Side-chain replacements in a minibinder against CheW

The target is the chemotaxis protein CheW from Burkholderiales, possibly a single domain of it, with the sequence: MKLAQGILCGSWALAFPFDWARQIVDSFELSPIPKAPIWLLGGANVDGNIVPVIDLRVYLGDSTASKTQHQRLLIGGLSATQSSADTTGDAIAIAFEGLPQQLGYEPQTLTYADVLPARLRELCVGVGKNAAGHEFLEIDAERLLAALSDELSRA

The starting design is an 88-residue minibinder: GVDRLLAALRRAAPELFPESVVASLRSHLERIESGRIRGLQAQVIILLMHDEYVPGASPEQKAEIFDAEEALFGGDPEVLAAVRRLRQ

Backbone model:
């Protein structure tokens, strides 16, 4: 059984591994970046760490909510105990609306990948269900970070 | 590396770099230099730094800052690409 944080990003229910993404931030100050892609909202200071703030809804092609307030950040990669002696992955903040949902599930193979947007298909490694049977798409954090970094580098 | 970049930033915008700001920025830049922060997070830290500190710099000061960044981040092609895009 895997533990995950589930959030809604537009019409998509997404799950992130809980050992990578456990922190929710309700109050933050966004520092915008001029000329950034529209999915990159800027940076924020989370417990003294400057992290990118991204709008996954926009990145995945759901542009309807680009003007709405993002009420919360899901913080991934800020495991403080891993940063001092070893190489660690980058930290990131995923902006979202609504409430997070903690999930315990057994990962299953995704059977409808060909109907997903291409960017989501690239990131999705499986599917899980919450206790009520609602499906969440399992997102690979390393693929997400690499895809966003690559796109920012190339503009 | 980090000291060179911080010195260039302080020359270009001394009123924006009091010692408290320098201490915080140094910490992040050292983690980028050591490879503990890389990729998207490093790119964003660099972009935020340019947003606040470069628009008032002379062409010579901007070149000094960019050269220091390239020297500091030359081992990370994605960070370097972001820095080079800003040099336009």
């Amino acid at each position: 059984m895997k533990l995950a944080q589930g959030i809604l990003c537009g019409s998509w229910a997404l799950a992130f591994p809980f050992d990578w993404a456990r922190q929710i931030v309700d109050s933050f100050e966004l520092s915008p970046i001029p000329k950034a892609p529209i999915w990159l909202l800027g940076g924020a200071n989370v417990d003294g760490n400057i992290v990118p703030v991204i709008d996954l809804r926009v990145y995945l092609g759901d542009s309807t909510a680009s003007k709405t307030q993002h009420q919360r950040l899901l913080i991934g990669g800020l495991s403080a105990t891993q940063s001092s002696a070893d190489t660690t992955g980058d930290a990131i903040a995923i902006a979202f609306e609504g409430l997070p949902q903690q999930l315990g599930y057994e990962p299953q193979t995704l059977t409808y990948a060909d109907v997903l947007p291409a960017r989501l298909r690239e990131l999705c490694v499986g599917v899980g269900k919450n206790a009520a049977g609602h499906e969440f798409l399992e997102i690979d954090a390393e693929r997400l970070l690499a895809a966003l970094s690559d796109e920012l580098s190339r503009a | 590396g980090v000291d060179r970049l911080l010195a260039a930033l302080r020359r270009a915008a001394p009123e924006l770099f009091p010692e408290s700001v320098v201490a915080s920025l140094r910490s992040h830049l050292e983690r980028i230099e050591s490879g503990r922060i890389r990729g998207l997070q490093a790119q964003v830290i660099i972009l935020l730094m340019h947003d606040e500190y470069v628009p008032g710099a002379s062409p010579e000061q901007k070149a000094e800052i960019f050269d220091a960044e390239e020297a500091l981040f030359g081992g990370d092609p994605e960070v370097l690409a972001a820095v080079r895009r800003l040099r336009q």

All structures here are computed models, so every effect on binding is a prediction and not a measurement.

The first variant carries R38K, in a binder loop, and is predicted to leave binding about unchanged. R38 hydrogen-bonds to target D90 through its backbone, and K38 does the same. Lysine also preserves a long, flexible, positively charged side chain, which probably explains why so little changes. The starting design remains the incumbent, the best design so far, on which the next variant is built.

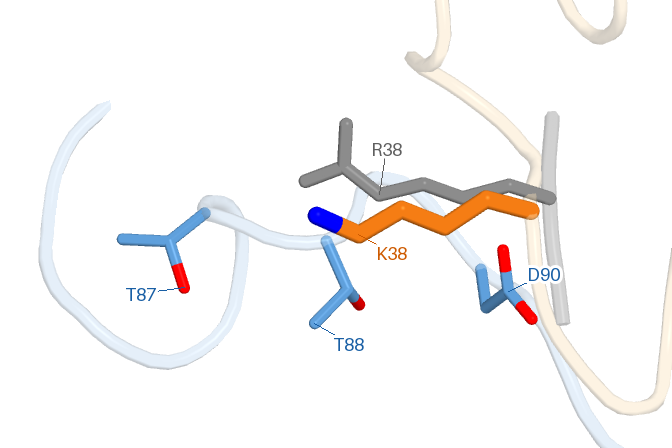
R38K is shown with target T87, T88 and D90, with the old side chain in gray, the new one in orange and the target's residues in blue. Dashes in these pictures mark polar contacts in a single prediction; the discussion ignores those that don't recur across predictions.

The replacement E78L, in the binder's fifth helix, is predicted to boost binding. E78 makes a backbone hydrogen bond with target S153, but it also holds a negative charge close to that of target D150. L78 only grazes target S149, D150 and S153. Since the leucine adds so little contact, the gain most likely comes from relieving the repulsion between two acidic groups. This variant becomes the incumbent.

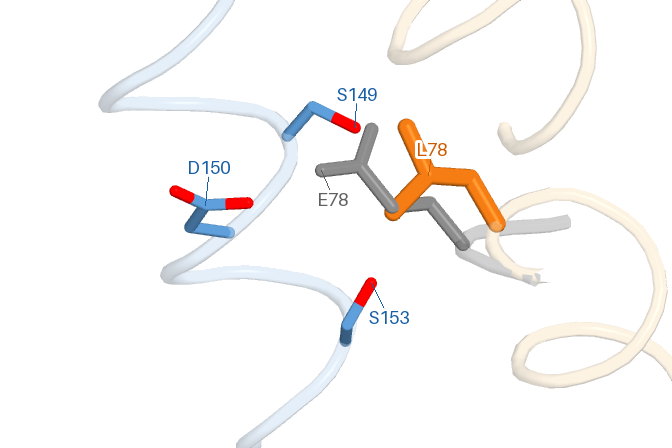
E78L is shown with target S149, D150 and S153.

L40I, in the third helix of the binder, is inferior by the score. The leucine lies against a largely hydrophobic patch formed by target P52, I54, L148, S149 and L152. Isoleucine keeps all of these except I54 and gains a backbone hydrogen bond to target D90, while binder I37 comes to rest on D90 as well. Isoleucine branches closer to the backbone than leucine, and that shape may suit the helix or the patch less well. L40 is retained.

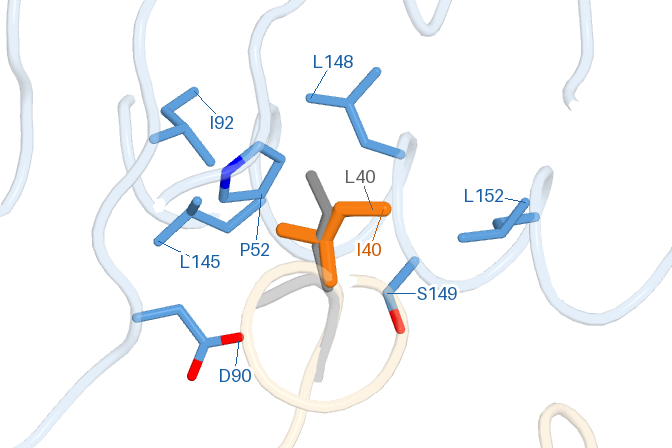
L40I is shown with target P52, D90, I92, L145, L148, S149 and L152.

Further along the same helix, I45M is predicted to diminish binding. Binder I45 rests on target I50, whereas M45 finds no lasting contact with the target. Both side chains are hydrophobic, so the difference probably lies in shape: the compact isoleucine presents a firm surface to I50 that the more flexible methionine does not reproduce. The incumbent stands.

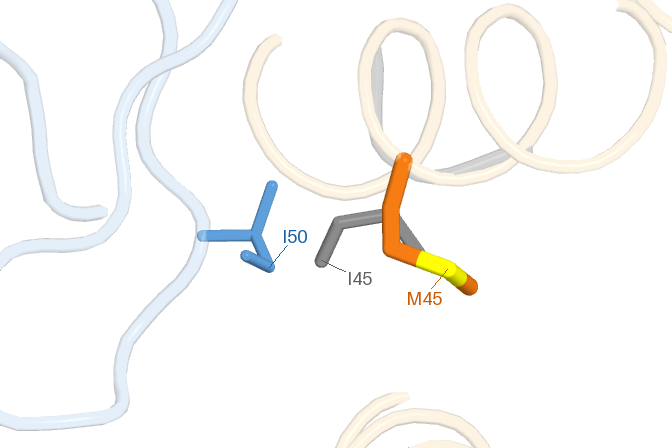
I45M is shown with target I50.

The next variant combines R31K, in the binder's second helix, with L40G, and the pair is predicted to be harmless. R31 hydrogen-bonds to target N49, which K31 hardly reaches. Glycine gives up all the side-chain packing at position 40 and has only a backbone hydrogen bond to target D90. Nearby, binder R38 trades its backbone bond with D90 for one with target G89, binder Q41 settles against target V51, and binder Q43 bonds to the backbone of target S153. These adjustments may compensate, but the contacts do not readily explain why so much lost packing costs so little. Neither replacement is kept.

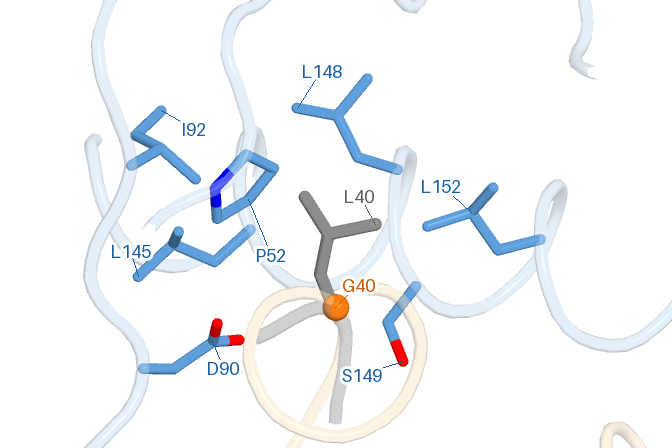
L40G is shown with target P52, D90, I92, L145, L148, S149 and L152.

Together, V44S and L48F in the third helix are predicted to diminish binding severely. Binder V44 sits against target I33, L40 and P52, and the small, polar serine retains only P52. Binder L48 covers target S31 and I33, while the bulkier phenylalanine touches S31 and I50 instead. Binder R85 also loses its packing with target A155. Both positions thus let go of I33, which suggests that covering this hydrophobic residue matters, although the damage cannot be apportioned between the two replacements. The variant is discarded.

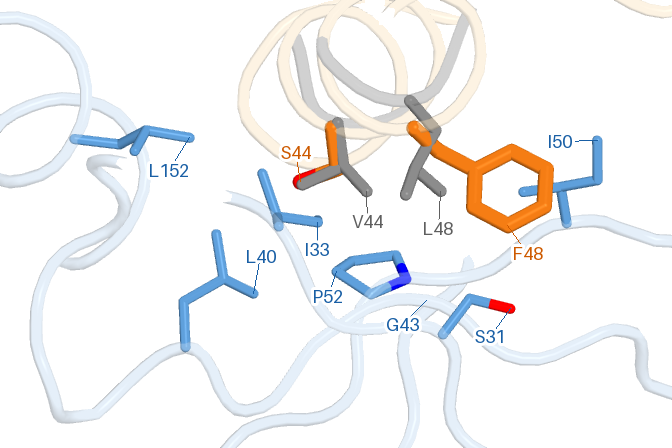
V44S and L48F are shown with target S31, I33, L40, G43, I50, P52 and L152.

R38Y is predicted to be harmful. Tyrosine maintains the backbone hydrogen bond to target D90, and contacts even appear between binder I37 and D90 and between binder Q41 and target N49, so no lost contact accounts for the result. One possibility is that a positive charge is useful near the acidic D90, since lysine preserves it and tyrosine does not. Another is that a rigid ring fits the loop poorly. Arginine stays.

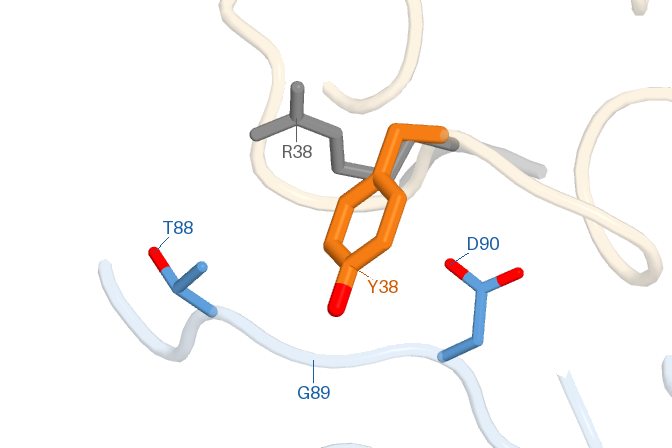
R38Y is shown with target T88, G89 and D90.

A variant with two loop replacements, F17M and R36E, is superior by the score. Neither phenylalanine nor methionine at position 17 has a persistent contact with the target. The backbone of binder R36 hydrogen-bonds to that of target G89, whereas E36 merely brushes it. The contacts therefore do not explain the improvement, which might arise within the binder itself and cannot be assigned to either replacement alone. Both pass into the new incumbent.

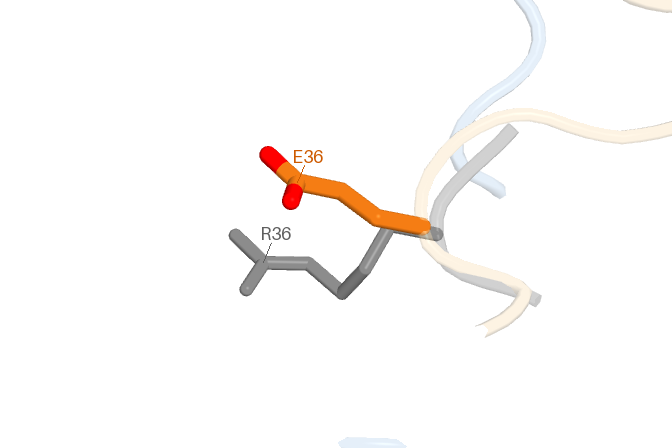
R36E is shown, with no target residue near enough to be drawn.

With R38W, binding is predicted to diminish. In the incumbent, the backbone of binder R38 pairs with that of target G89. The backbone of W38 bonds to target D90 instead, and binder L47 loses its packing against target L152. Like tyrosine, tryptophan puts an uncharged aromatic ring in place of a flexible cation, and the shared outcome suggests that this position prefers the latter, whether for its charge or its shape. The incumbent is unchanged.

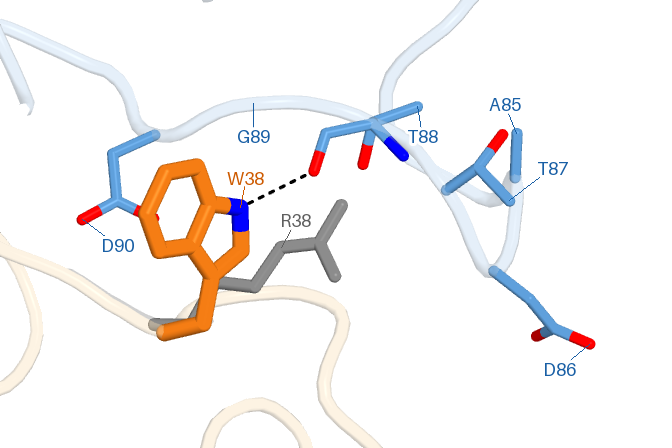
R38W is shown with target A85, D86, T87, T88, G89 and D90.

A82V, in the fifth helix, is predicted to be helpful. Neither alanine nor valine makes steady contact with the target, but in the variant the neighboring binder A81 packs against target S153, and binder R38 against target T88. The effect is presumably indirect, with the larger side chain perhaps adjusting how the helix sits against the rest of the binder. V82 is carried forward.

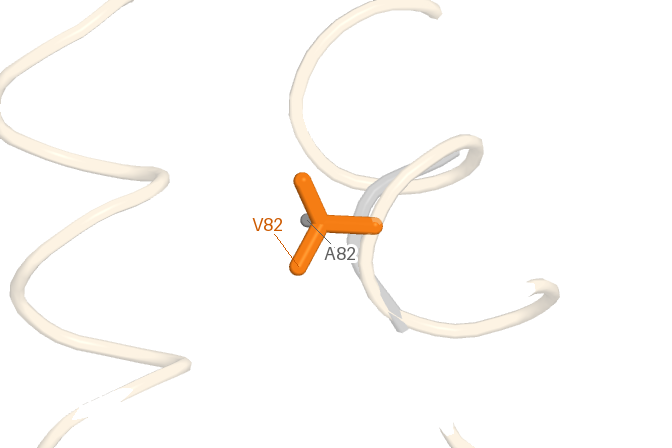
A82V is shown, with no target residue close enough to appear.

The variant L78N is level with the incumbent by the score. Where leucine only skims target S149 and S153, asparagine hydrogen-bonds to both. New hydrogen bonds on an exposed surface often bring little, because they replace bonds to water. That a hydrophobic and a polar residue serve equally well supports the inference that what counts here is the absence of a negative charge beside target D150. L78 remains in place.

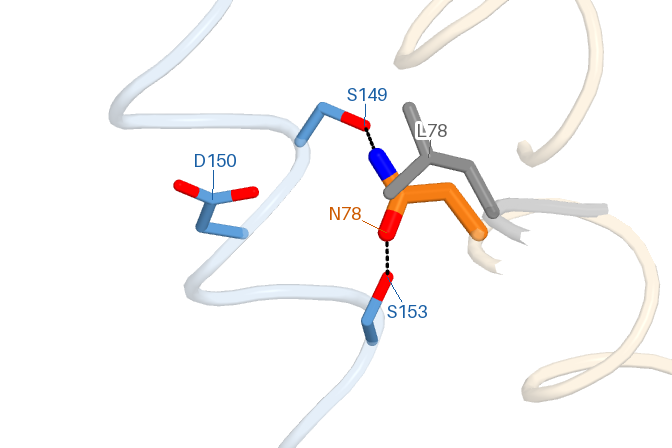
L78N is shown with target S149, D150 and S153.

Pairing I37V, in the binder loop, with L40D is predicted to be harmful. Position 37 merely exchanges a faint contact with target D90 for one with G89. Aspartate at position 40 still touches target L148 and S149 and bonds to the backbone of S149, but it loses P52, I92 and L152 and brings a negative charge close to D90. Binder H28 loses its hydrogen bond to the backbone of target I50. Binder R38 shifts from target T88 and D90 to A85 and G89, and binder Q41 gains contact with target V51. Since the variant containing glycine tolerates lost packing, an acid on a hydrophobic patch beside another acid is the likelier cause, although I37V may contribute. Neither replacement is adopted.

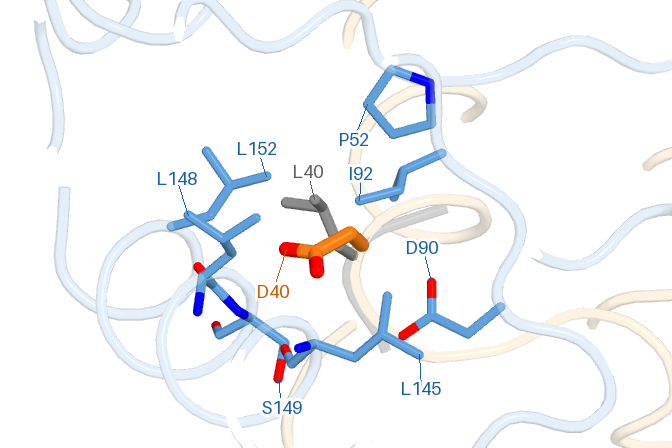
L40D is shown with target P52, D90, I92, L145, L148, S149 and L152.

R38K, now made in the current incumbent, is again predicted to be harmless. Lysine keeps the backbone hydrogen bond to target D90 but lacks the packing that arginine has on target T88. That contact appears dispensable, and the two basic residues seem interchangeable in both backgrounds. The incumbent keeps R38.

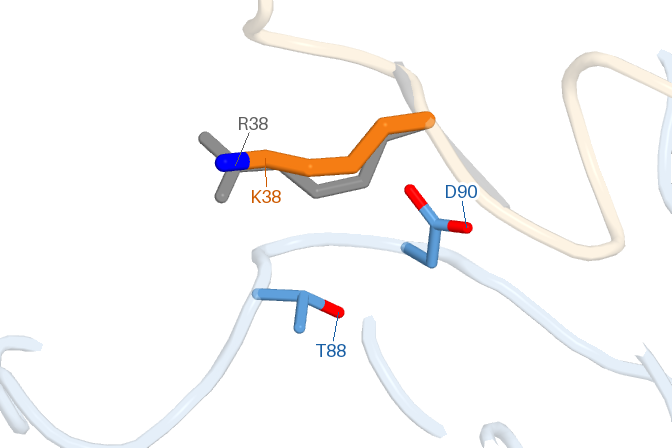
R38K is shown with target T88 and D90.

In the third helix, Q41W proves inferior by the score. Binder Q41 hydrogen-bonds to the backbone of target I50 and A91, bonds through its own backbone to D90, and packs against P52, D90 and A91. Tryptophan spreads further, reaching target N49, V51, L78 and G89 too, but of the hydrogen bonds it keeps only the one to I50. Binder R38 also loses its bond to target D90, while binder L40 and V44 lose target L152 and I33, respectively. The glutamine amide can bridge backbone groups in a way that an indole cannot, and the large ring probably displaces its neighbors. Q41 is retained.

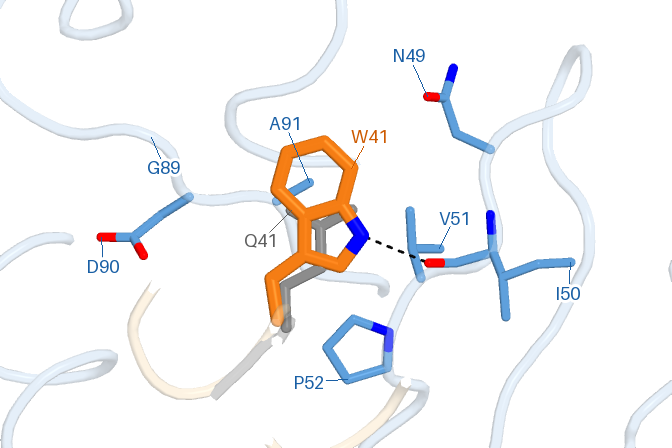
Q41W is shown with target N49, I50, V51, P52, G89, D90 and A91.

R85Q, in the fifth helix, is predicted neither to boost nor to diminish binding. Binder R85 lies against target A155 and hydrogen-bonds to its backbone, whereas the shorter glutamine bonds to the backbone of target L152 and S153. One set of polar contacts apparently substitutes for the other, with no evident need for the charge. The incumbent stands.

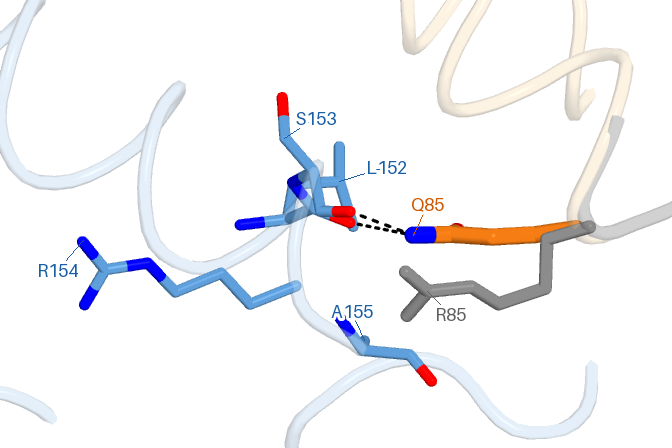
R85Q is shown with target L152, S153, R154 and A155.

The best design overall carries F17M, R36E, E78L and A82V. It is far superior to the starting design by the score, and its interface is modeled with confidence. Its sequence is: GVDRLLAALRRAAPELMPESVVASLRSHLERIESGEIRGLQAQVIILLMHDEYVPGASPEQKAEIFDAEEALFGGDPLVLAVVRRLRQ

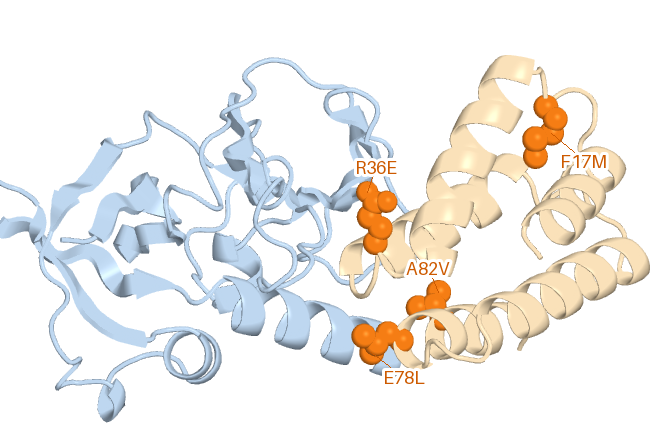
The final complex is shown with the target in pale blue, the binder in pale orange and the side chains that differ from the start as orange spheres.

Against CheW, the predictions favor an interface carried by the binder's third helix, with aliphatic side chains on the target's hydrophobic surface. V44 and L48 cover target I33, I45 rests on target I50, and L40 lies among target P52, I92, L148 and L152. Leucine is a sound choice at position 40, though the variant containing glycine shows that its packing is not indispensable. Among the polar positions, the predictions favor glutamine at 41 to bridge the target backbone, arginine or lysine at 38 near target D90, and an uncharged residue at 78 near target D150. Position 85 accepts arginine or glutamine. Binder H28, Q43, L47 and D51 also make contact, but their preferences are untested. Valine at 82 and the pairing of M17 with E36 are favored despite having little or no direct contact.

The predictions disfavor an acid at 78 and probably at 40, aromatic rings at 38, tryptophan at 41, isoleucine at 40, methionine at 45, and the combination of serine at 44 with phenylalanine at 48. In these models, matching the target's local shape and charge appears to count for more than simply touching more of it.